Target, malonyl-CoA O-methyltransferase BioC from bacteria: MESYRDFARVYDEFMDQTPYDEWLLNILNIFKEYKIDKDAQVLDLGCGTGKMARKLAREGYQVTAVDNSMDMLEIAASEEDDHILYVLQDMVSLELPQQVDAAVSICDCMNYILEEEDLKEAFRRVREFLKEDGVFVFDMNSHYKYKEILACNTFAEDREDASFIWDNFYDEEERINEYQLSLFIQNEQGTYNKYEELHLQKAYEQEEVVSFLYEAGFSSVRVLDAETMDEVKEDTQRLYYIAN

Starting nanobody, numbered sequentially along the chain: QVQLQESGGGLVQAGGSLRLSCAASGRTVRLPAMGWYRQAPGKEREFVATITRIGSTNYADSVKGRFTISRDNAKNTVYLQMNSLKPEDTAVYYCAATTSRILVGAGDEETNYDYWGQGTQVTVSS

Computed backbone of the complex, before any changes:
Amino acid sequence: MESYRDFARVYDEFMDQTPYDEWLLNILNIFKEYKIDKDAQVLDLGCGTGKMARKLAREGYQVTAVDNSMDMLEIAASEEDDHILYVLQDMVSLELPQQVDAAVSICDCMNYILEEEDLKEAFRRVREFLKEDGVFVFDMNSHYKYKEILACNTFAEDREDASFIWDNFYDEEERINEYQLSLFIQNEQGTYNKYEELHLQKAYEQEEVVSFLYEAGFSSVRVLDAETMDEVKEDTQRLYYIAN
Amino acid sequence: QVQLQESGGGLVQAGGSLRLSCAASGRTVRLPAMGWYRQAPGKEREFVATITRIGSTNYADSVKGRFTISRDNAKNTVYLQMNSLKPEDTAVYYCAATTSRILVGAGDEETNYDYWGQGTQVTVSS
Repeated sequence: MESYRDFARVYDEFMDQTPYDEWLLNILNIFKEYKIDKDAQVLDLGCGTGKMARKLAREGYQVTAVDNSMDMLEIAASEEDDHILYVLQDMVSLELPQQVDAAVSICDCMNYILEEEDLKEAFRRVREFLKEDGVFVFDMNSHYKYKEILACNTFAEDREDASFIWDNFYDEEERINEYQLSLFIQNEQGTYNKYEELHLQKAYEQEEVVSFLYEAGFSSVRVLDAETMDEVKEDTQRLYYIAN
Repeated sequence: QVQLQESGGGLVQAGGSLRLSCAASGRTVRLPAMGWYRQAPGKEREFVATITRIGSTNYADSVKGRFTISRDNAKNTVYLQMNSLKPEDTAVYYCAATTSRILVGAGDEETNYDYWGQGTQVTVSS
């Protein structure tokens, strides 16, 4: 119990290099474009340790923050905020008490859905709980990133009291990337506890994702390069999808 | 450390209305969720309605459109306005609350709620 919380905290510190302030600005600009009011109800789908949920709450939104990891949610909820409701759910079976004005899902959460039918169902569920004029903003890693950048590479970092080894194994036929993480965390005795995680992510083509969103009932889909917020290129590594 | 006190129950004719109140006391700042459950004689306790601190509401299908849940966060009090009452609404109504910052599911599962009132009887005569 406590060891899982330490793991999740260290994992977050090492592995989450997300420029949250920049992404918040992008989201706010999109919300303004789609007329999402400052006190709107916002769903943060796959909220992790709550970093974006707290930023949205600080902007005045009423946030429902959903994740399927109790360990992540315990860390997220440790910082009290009356404007955030944390909920333990799987996004494929999303069930909310009422509709929201906007939904966001960041940090390639959607890539963790390995089956096409499950991704379609997640999109249908979001459409169902999103008001008619609402907007859904999410990112995904591109196929190019899995194939050409991660590309079966090993990444490692050795820090003062913790170290990690991150191995990637990409199966081009199944389009599944196996992400093996070994964390070594120093304890009070000066020795290291080893923690291992296996993560699987699916590489989806842009055209598939757009098609699934239309099937789910969205009327409009825009796709941007997440680095430039401009037109997608062949070497784009991360995509923003904006569905309305 | 949270105590819940229901009030407002009683006897009413079919088609009538009642308003239940539930006041929370003890060491609470702002309860993440409060709600109502009911138990008819010989039956399992069942979900009626919940309301979260951010204003989201949920209702059982059997009461949707007839019952309205609301809350006063300053008083830590939840209300259930029950209209168009039917004999099958006859039950002991229990107030429920959680101090947990993490809800499971849509918030209608009994296991989300740690604190329960003693109940108030609602009887709807035909």

Nothing was assayed; all structures and effects on binding are a model's predictions.

## Step 1: T57->Q and R101->K

The substitutions T57->Q in CDR2 and R101->K in CDR3 increased predicted affinity over the starting design. Binder Q57 kept the backbone hydrogen bond that threonine had made to target Q98. Binder K101 still lay against target A77 and E80, although arginine's salt bridge to E80 was gone. These contacts did not explain the gain. Both substitutions were carried forward as the running best.

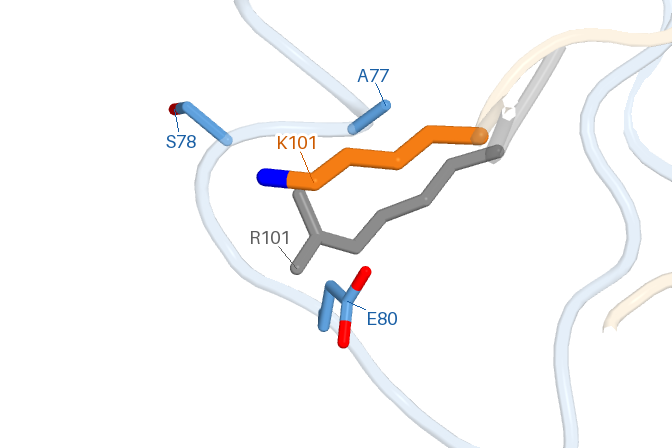
R101->K beside target A77, S78 and E80, with the old side chain in gray, the new one in orange and target residues in blue. These views use one predicted model apiece and draw its polar contacts as dashes; a bond that most other predictions lack is treated as absent in the text.

## Step 2: Q57->T and T99->N

Reverting Q57->T while adding T99->N in CDR3 left predicted binding about the same, and the running best stood. Binder position 57 again bonded to target Q98 through its backbone, and neither residue at 99 had a steady target contact. Elsewhere, binder R53 gained a salt bridge to target D82 and lost a hydrogen bond to the backbone of target I84.

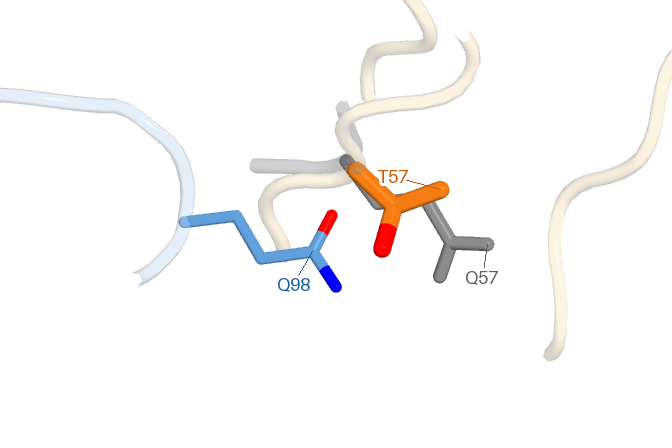
Q57->T beside target Q98.

## Step 3: R53->F and I102->D

The calculation strongly disfavored R53->F in CDR2 combined with I102->D in CDR3. Binder R53 had hydrogen-bonded to the backbone of target D81 and I84, while binder I102 had nestled against target M70, L73, E74, A77 and Y86. The variant could not be placed reliably. Losing arginine's hydrogen bonds and bringing a charge to a largely nonpolar patch may both have contributed.

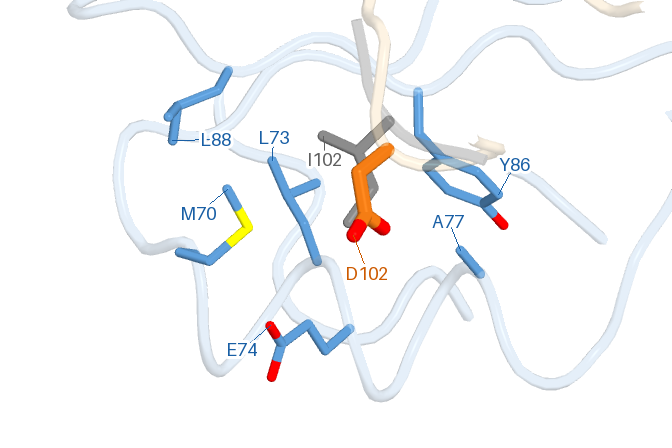
I102->D, with the variant laid onto the earlier design's pose, among target M70, L73, E74, A77, Y86 and L88.

## Step 4: I54->L and Q57->T

Predicted binding was weaker with I54->L and Q57->T, both in CDR2. Their backbone hydrogen bonds, to target Q41 and Q98 respectively, survived. Leucine retained isoleucine's contacts with target Q62, H83 and L85 but no longer reached I84. The site may be sensitive to side-chain branching, though the paired change left the cause open.

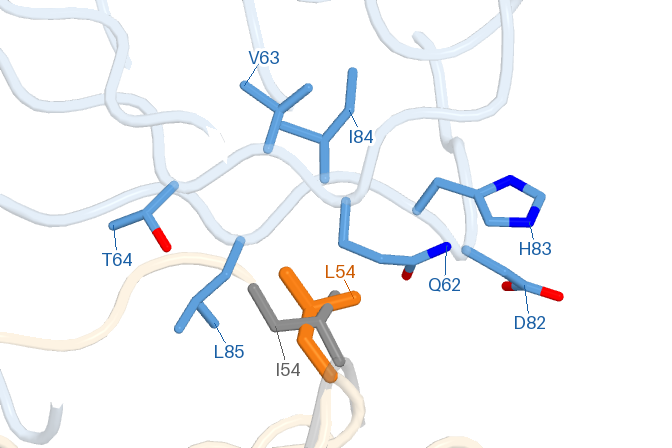
I54->L near target Q62, H83, I84 and L85.

## Step 5: R53->F and L103->V

Pairing R53->F with L103->V in CDR3 was predicted to be harmful. Binder F53 only grazed target D82 and could not replace arginine's hydrogen bonds. Binder V103 kept leucine's contact with target L85 and its backbone pairing with target Y86 and L88. Binder K101 traded packing against target E80 for hydrogen bonds to the backbone of target E79 and Y86. Neither substitution could be blamed alone.

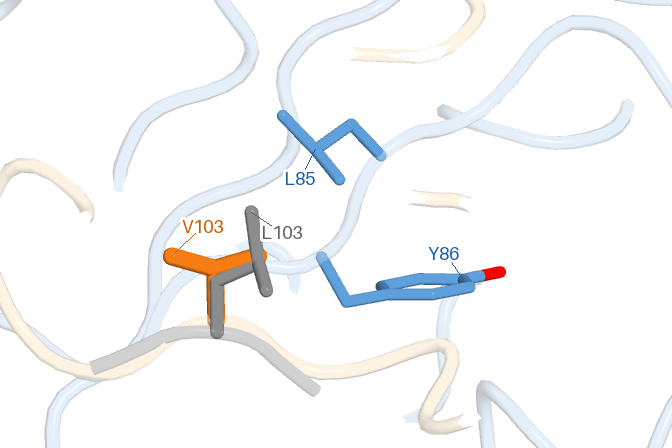
L103->V beside target L85 and Y86.

## Step 6: A106->L

The single CDR3 substitution A106->L decreased predicted affinity. Alanine had only brushed target Q89, E95 and P97, whereas leucine rested against target E95, L96 and P97. The added contact did not explain the loss, although a bulky nonpolar group may be costly beside the charged E95.

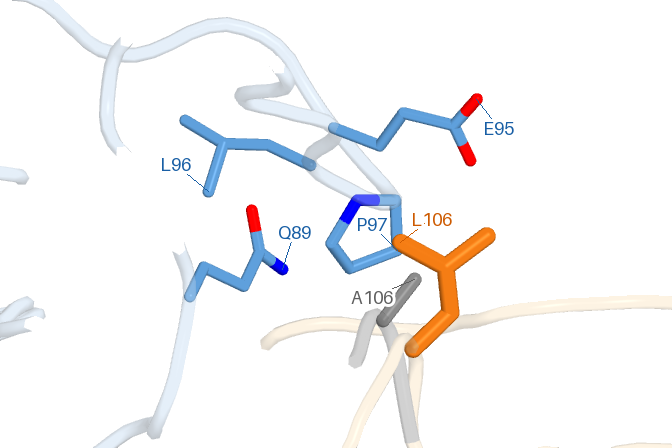
A106->L near target Q89, E95, L96 and P97.

## Step 7: I54->R and Q57->T

Together, I54->R and Q57->T were expected to reduce affinity sharply. No dependable binding arrangement emerged, so new contacts could not be assigned. Binder I54 had fitted against target Q62, H83, I84 and L85, a site that a long, charged arginine would plausibly suit poorly, though that substitution was not tested alone.

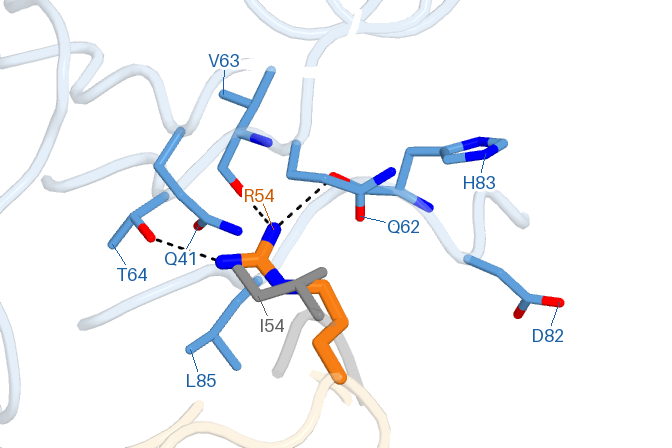
I54->R near target Q41, Q62, H83 and L85.

## Step 8: V104->Y

V104->Y in CDR3 was predicted to be harmless but brought no clear gain, so it was not kept. Valine had made only glancing contact with target L88, while tyrosine lay against both M70 and L88 of the target. There appeared to be room for a ring here, but little reward for filling it.

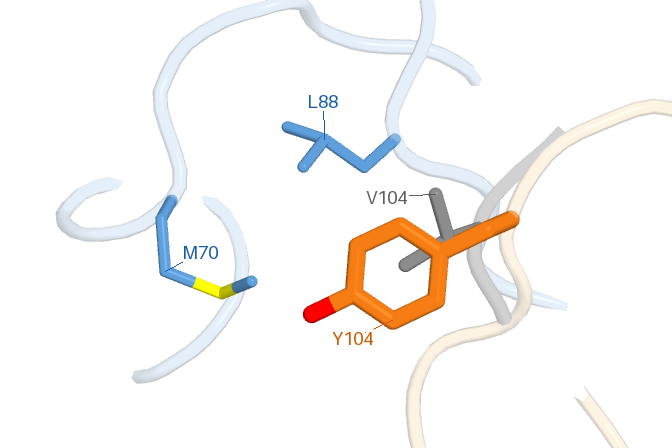
V104->Y beside target M70 and L88.

## Step 9: I54->F

On its own, I54->F was disfavored by the calculation. The ring kept isoleucine's packing partners and added target V63, but the backbone hydrogen bond to target Q41 disappeared. Elsewhere, binder R53 gained a salt bridge to target D82, and binder K101 stopped packing against target E80. Accommodating the ring may have displaced the CDR2 backbone.

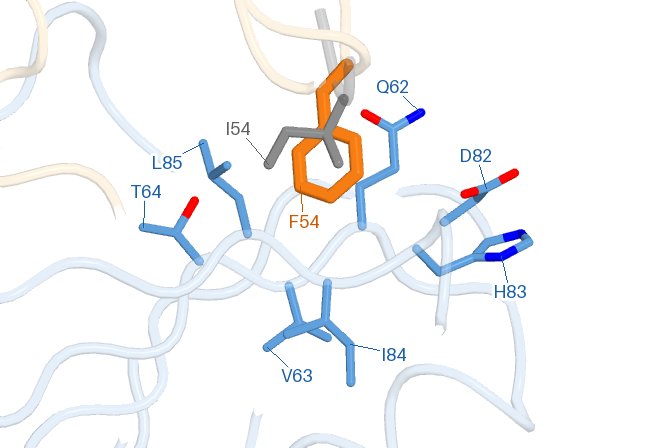
I54->F near target Q62, V63, H83, I84 and L85.

## Step 10: I54->G

Predicted affinity fell with I54->G. The nanobody adopted a different pose, in which the backbone of G54 bonded to target E178 and isoleucine's contacts were all gone. Glycine offers no side chain and adds flexibility, so the shift suggested that I54 had helped anchor the original pose.

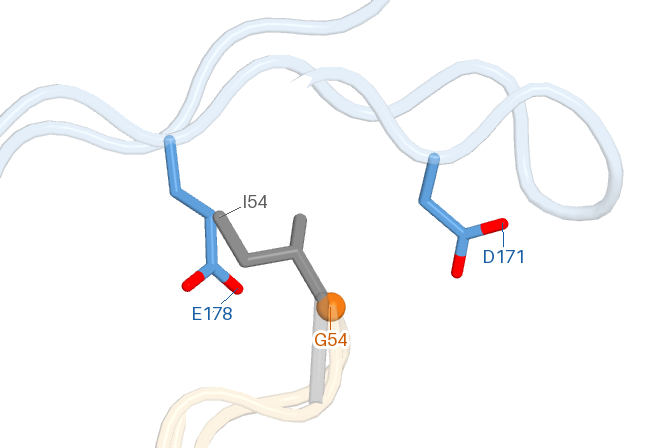
I54->G, with the old binder laid onto the new pose, near target D171 and E178.

## Step 11: S56->T and K101->Y

With S56->T in CDR2 and K101->Y in CDR3, predicted binding was far weaker. Binder S56 had contacted target P97, and binder K101 had lain against target A77 and E80. The model found no trustworthy pose for the variant. A rigid, uncharged ring might suit the space beside acidic E80 less well than lysine, but this step did not separate the two substitutions.

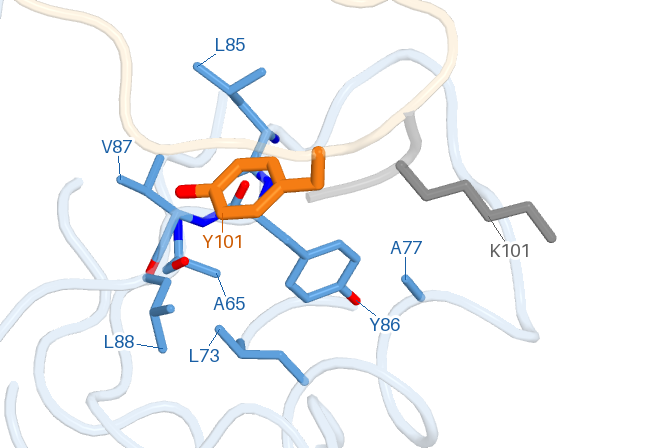
K101->Y, with the variant laid onto the earlier design's pose, near target L73, A77, L85 and Y86.

## Step 12: R30->H and S56->T

The calculation favored R30->H in CDR1 combined with S56->T, and this pair entered the running best. Binder H30 stayed against target D82, with a hydrogen bond replacing arginine's salt bridge. Binder T56, a methyl group larger than serine, reached target Q98 as well as P97. Either change could have supplied the gain. Since T56 was acceptable here, K101->Y became the likelier source of trouble in step 11.

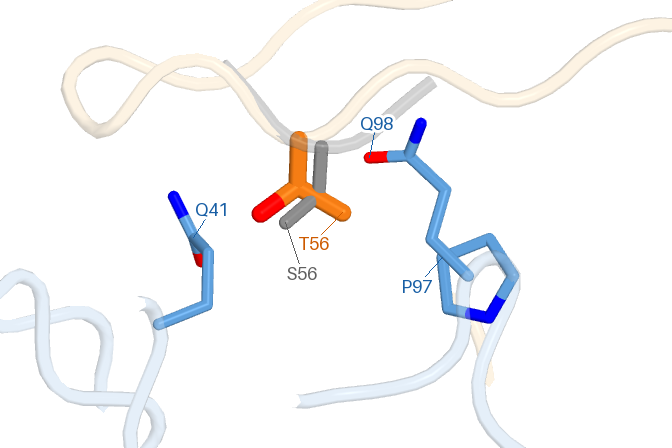
S56->T beside target Q41, P97 and Q98.

## Step 13: T52->A

T52->A in CDR2 was expected to enhance affinity and was added to the running best. Threonine had rested against target L85, which alanine scarcely reached. Binder K101 gained a hydrogen bond to the backbone of target A77, while binder H30 lost its packing against target D82 and binder R53 lost its bonds to the backbone of target D81 and I84. The contacts gave no clear explanation; perhaps the smaller residue let the loops settle more comfortably.

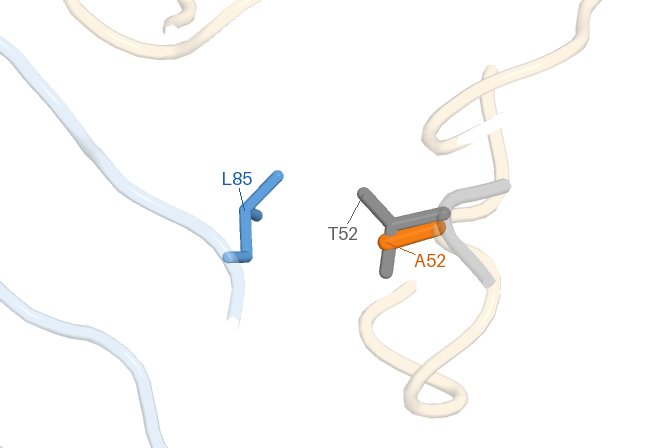
T52->A beside target L85.

## Step 14: I54->S and Q57->S

Combining I54->S with Q57->S weakened predicted binding. Binder S54 kept packing only against target H83, and its backbone bonded to target D82 instead of Q41. Binder S57 preserved the bond to target Q98. Binder A52 and T56 gained contact with target L85, and K101 with target E80, but binder H30, K101 and G105 lost hydrogen bonds. Serine may have been too small and polar to replace isoleucine, although its effect was not isolated.

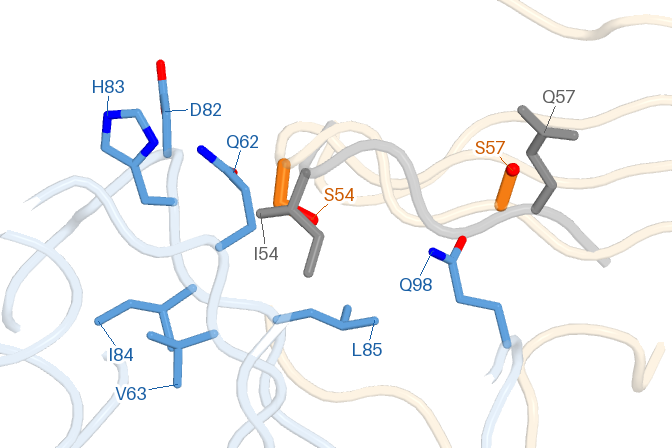
I54->S and Q57->S near target Q62, D82, H83, L85 and Q98.

## Step 15: H30->L and G105->S

H30->L in CDR1 and G105->S in CDR3 were jointly predicted to be harmful, leaving the running best unchanged. Binder L30 touched target D82 but lacked histidine's hydrogen bond. Binder S105 lost glycine's backbone bonds to target L88 and Q89 and only skimmed the surface, possibly because that loop shape needs glycine's freedom. Binder R53 regained its bonds to target D81 and I84, and binder A106 gained contact with target P97, without offsetting the loss.

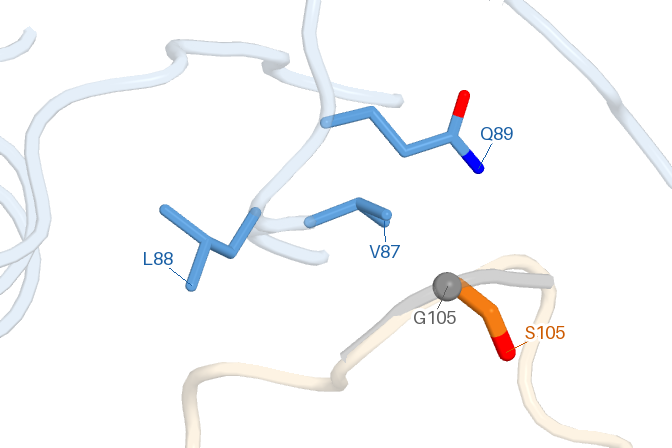
G105->S near target V87, L88 and Q89.

## The final design and what BioC favors

The best design came from step 13. It carried R30->H, T52->A, S56->T, T57->Q and R101->K, and its predicted binding was far stronger than that of the start. Its interface was modelled with moderate confidence.

Final sequence: QVQLQESGGGLVQAGGSLRLSCAASGRTVHLPAMGWYRQAPGKEREFVATIARIGTQNYADSVKGRFTISRDNAKNTVYLQMNSLKPEDTAVYYCAATTSKILVGAGDEETNYDYWGQGTQVTVSS

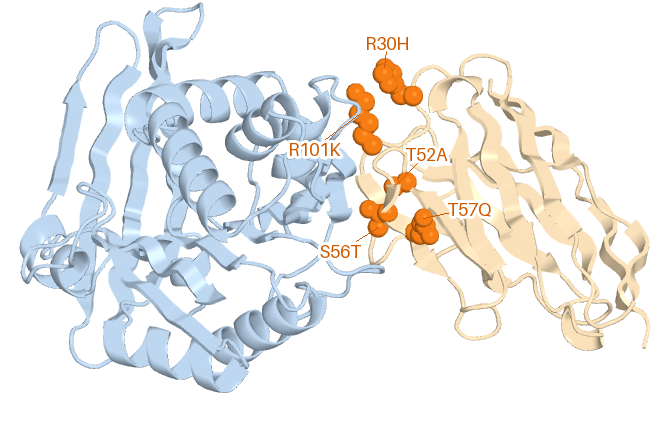
The final complex, with the target in pale blue, the binder in pale orange and side chains that differ from the start as orange spheres.

The predictions favored a CDR3 that paired its backbone with the target's strand, through binder K101, L103 and G105 at target Y86 and L88. Nonpolar side chains backed this pairing: binder I102 covered target M70, L73, E74 and A77, and binder L103 met target L85. Lysine at 101 formed a salt bridge with target E80. Variants containing Y101, D102, V103 or S105 were disfavored, though each included a second substitution.

In CDR2, the clearest preference was for isoleucine at 54, a medium-sized nonpolar side chain that fitted target Q62, H83, I84 and L85 while its backbone bonded to target Q41. Phenylalanine and glycine were disfavored alone, as were leucine, arginine and serine in pairs. Alanine was preferred over threonine at 52. Binder T56, Q57 and N58 lined target P97 and Q98, while binder H30 and R53 offered polar side chains to target D82.

Extra bulk was not rewarded in the predictions: it changed little at binder position 104 and was disfavored at 54 and 106. The favored binder kept its aliphatic anchors and backbone hydrogen bonds, with small residues at 52, 105 and 106.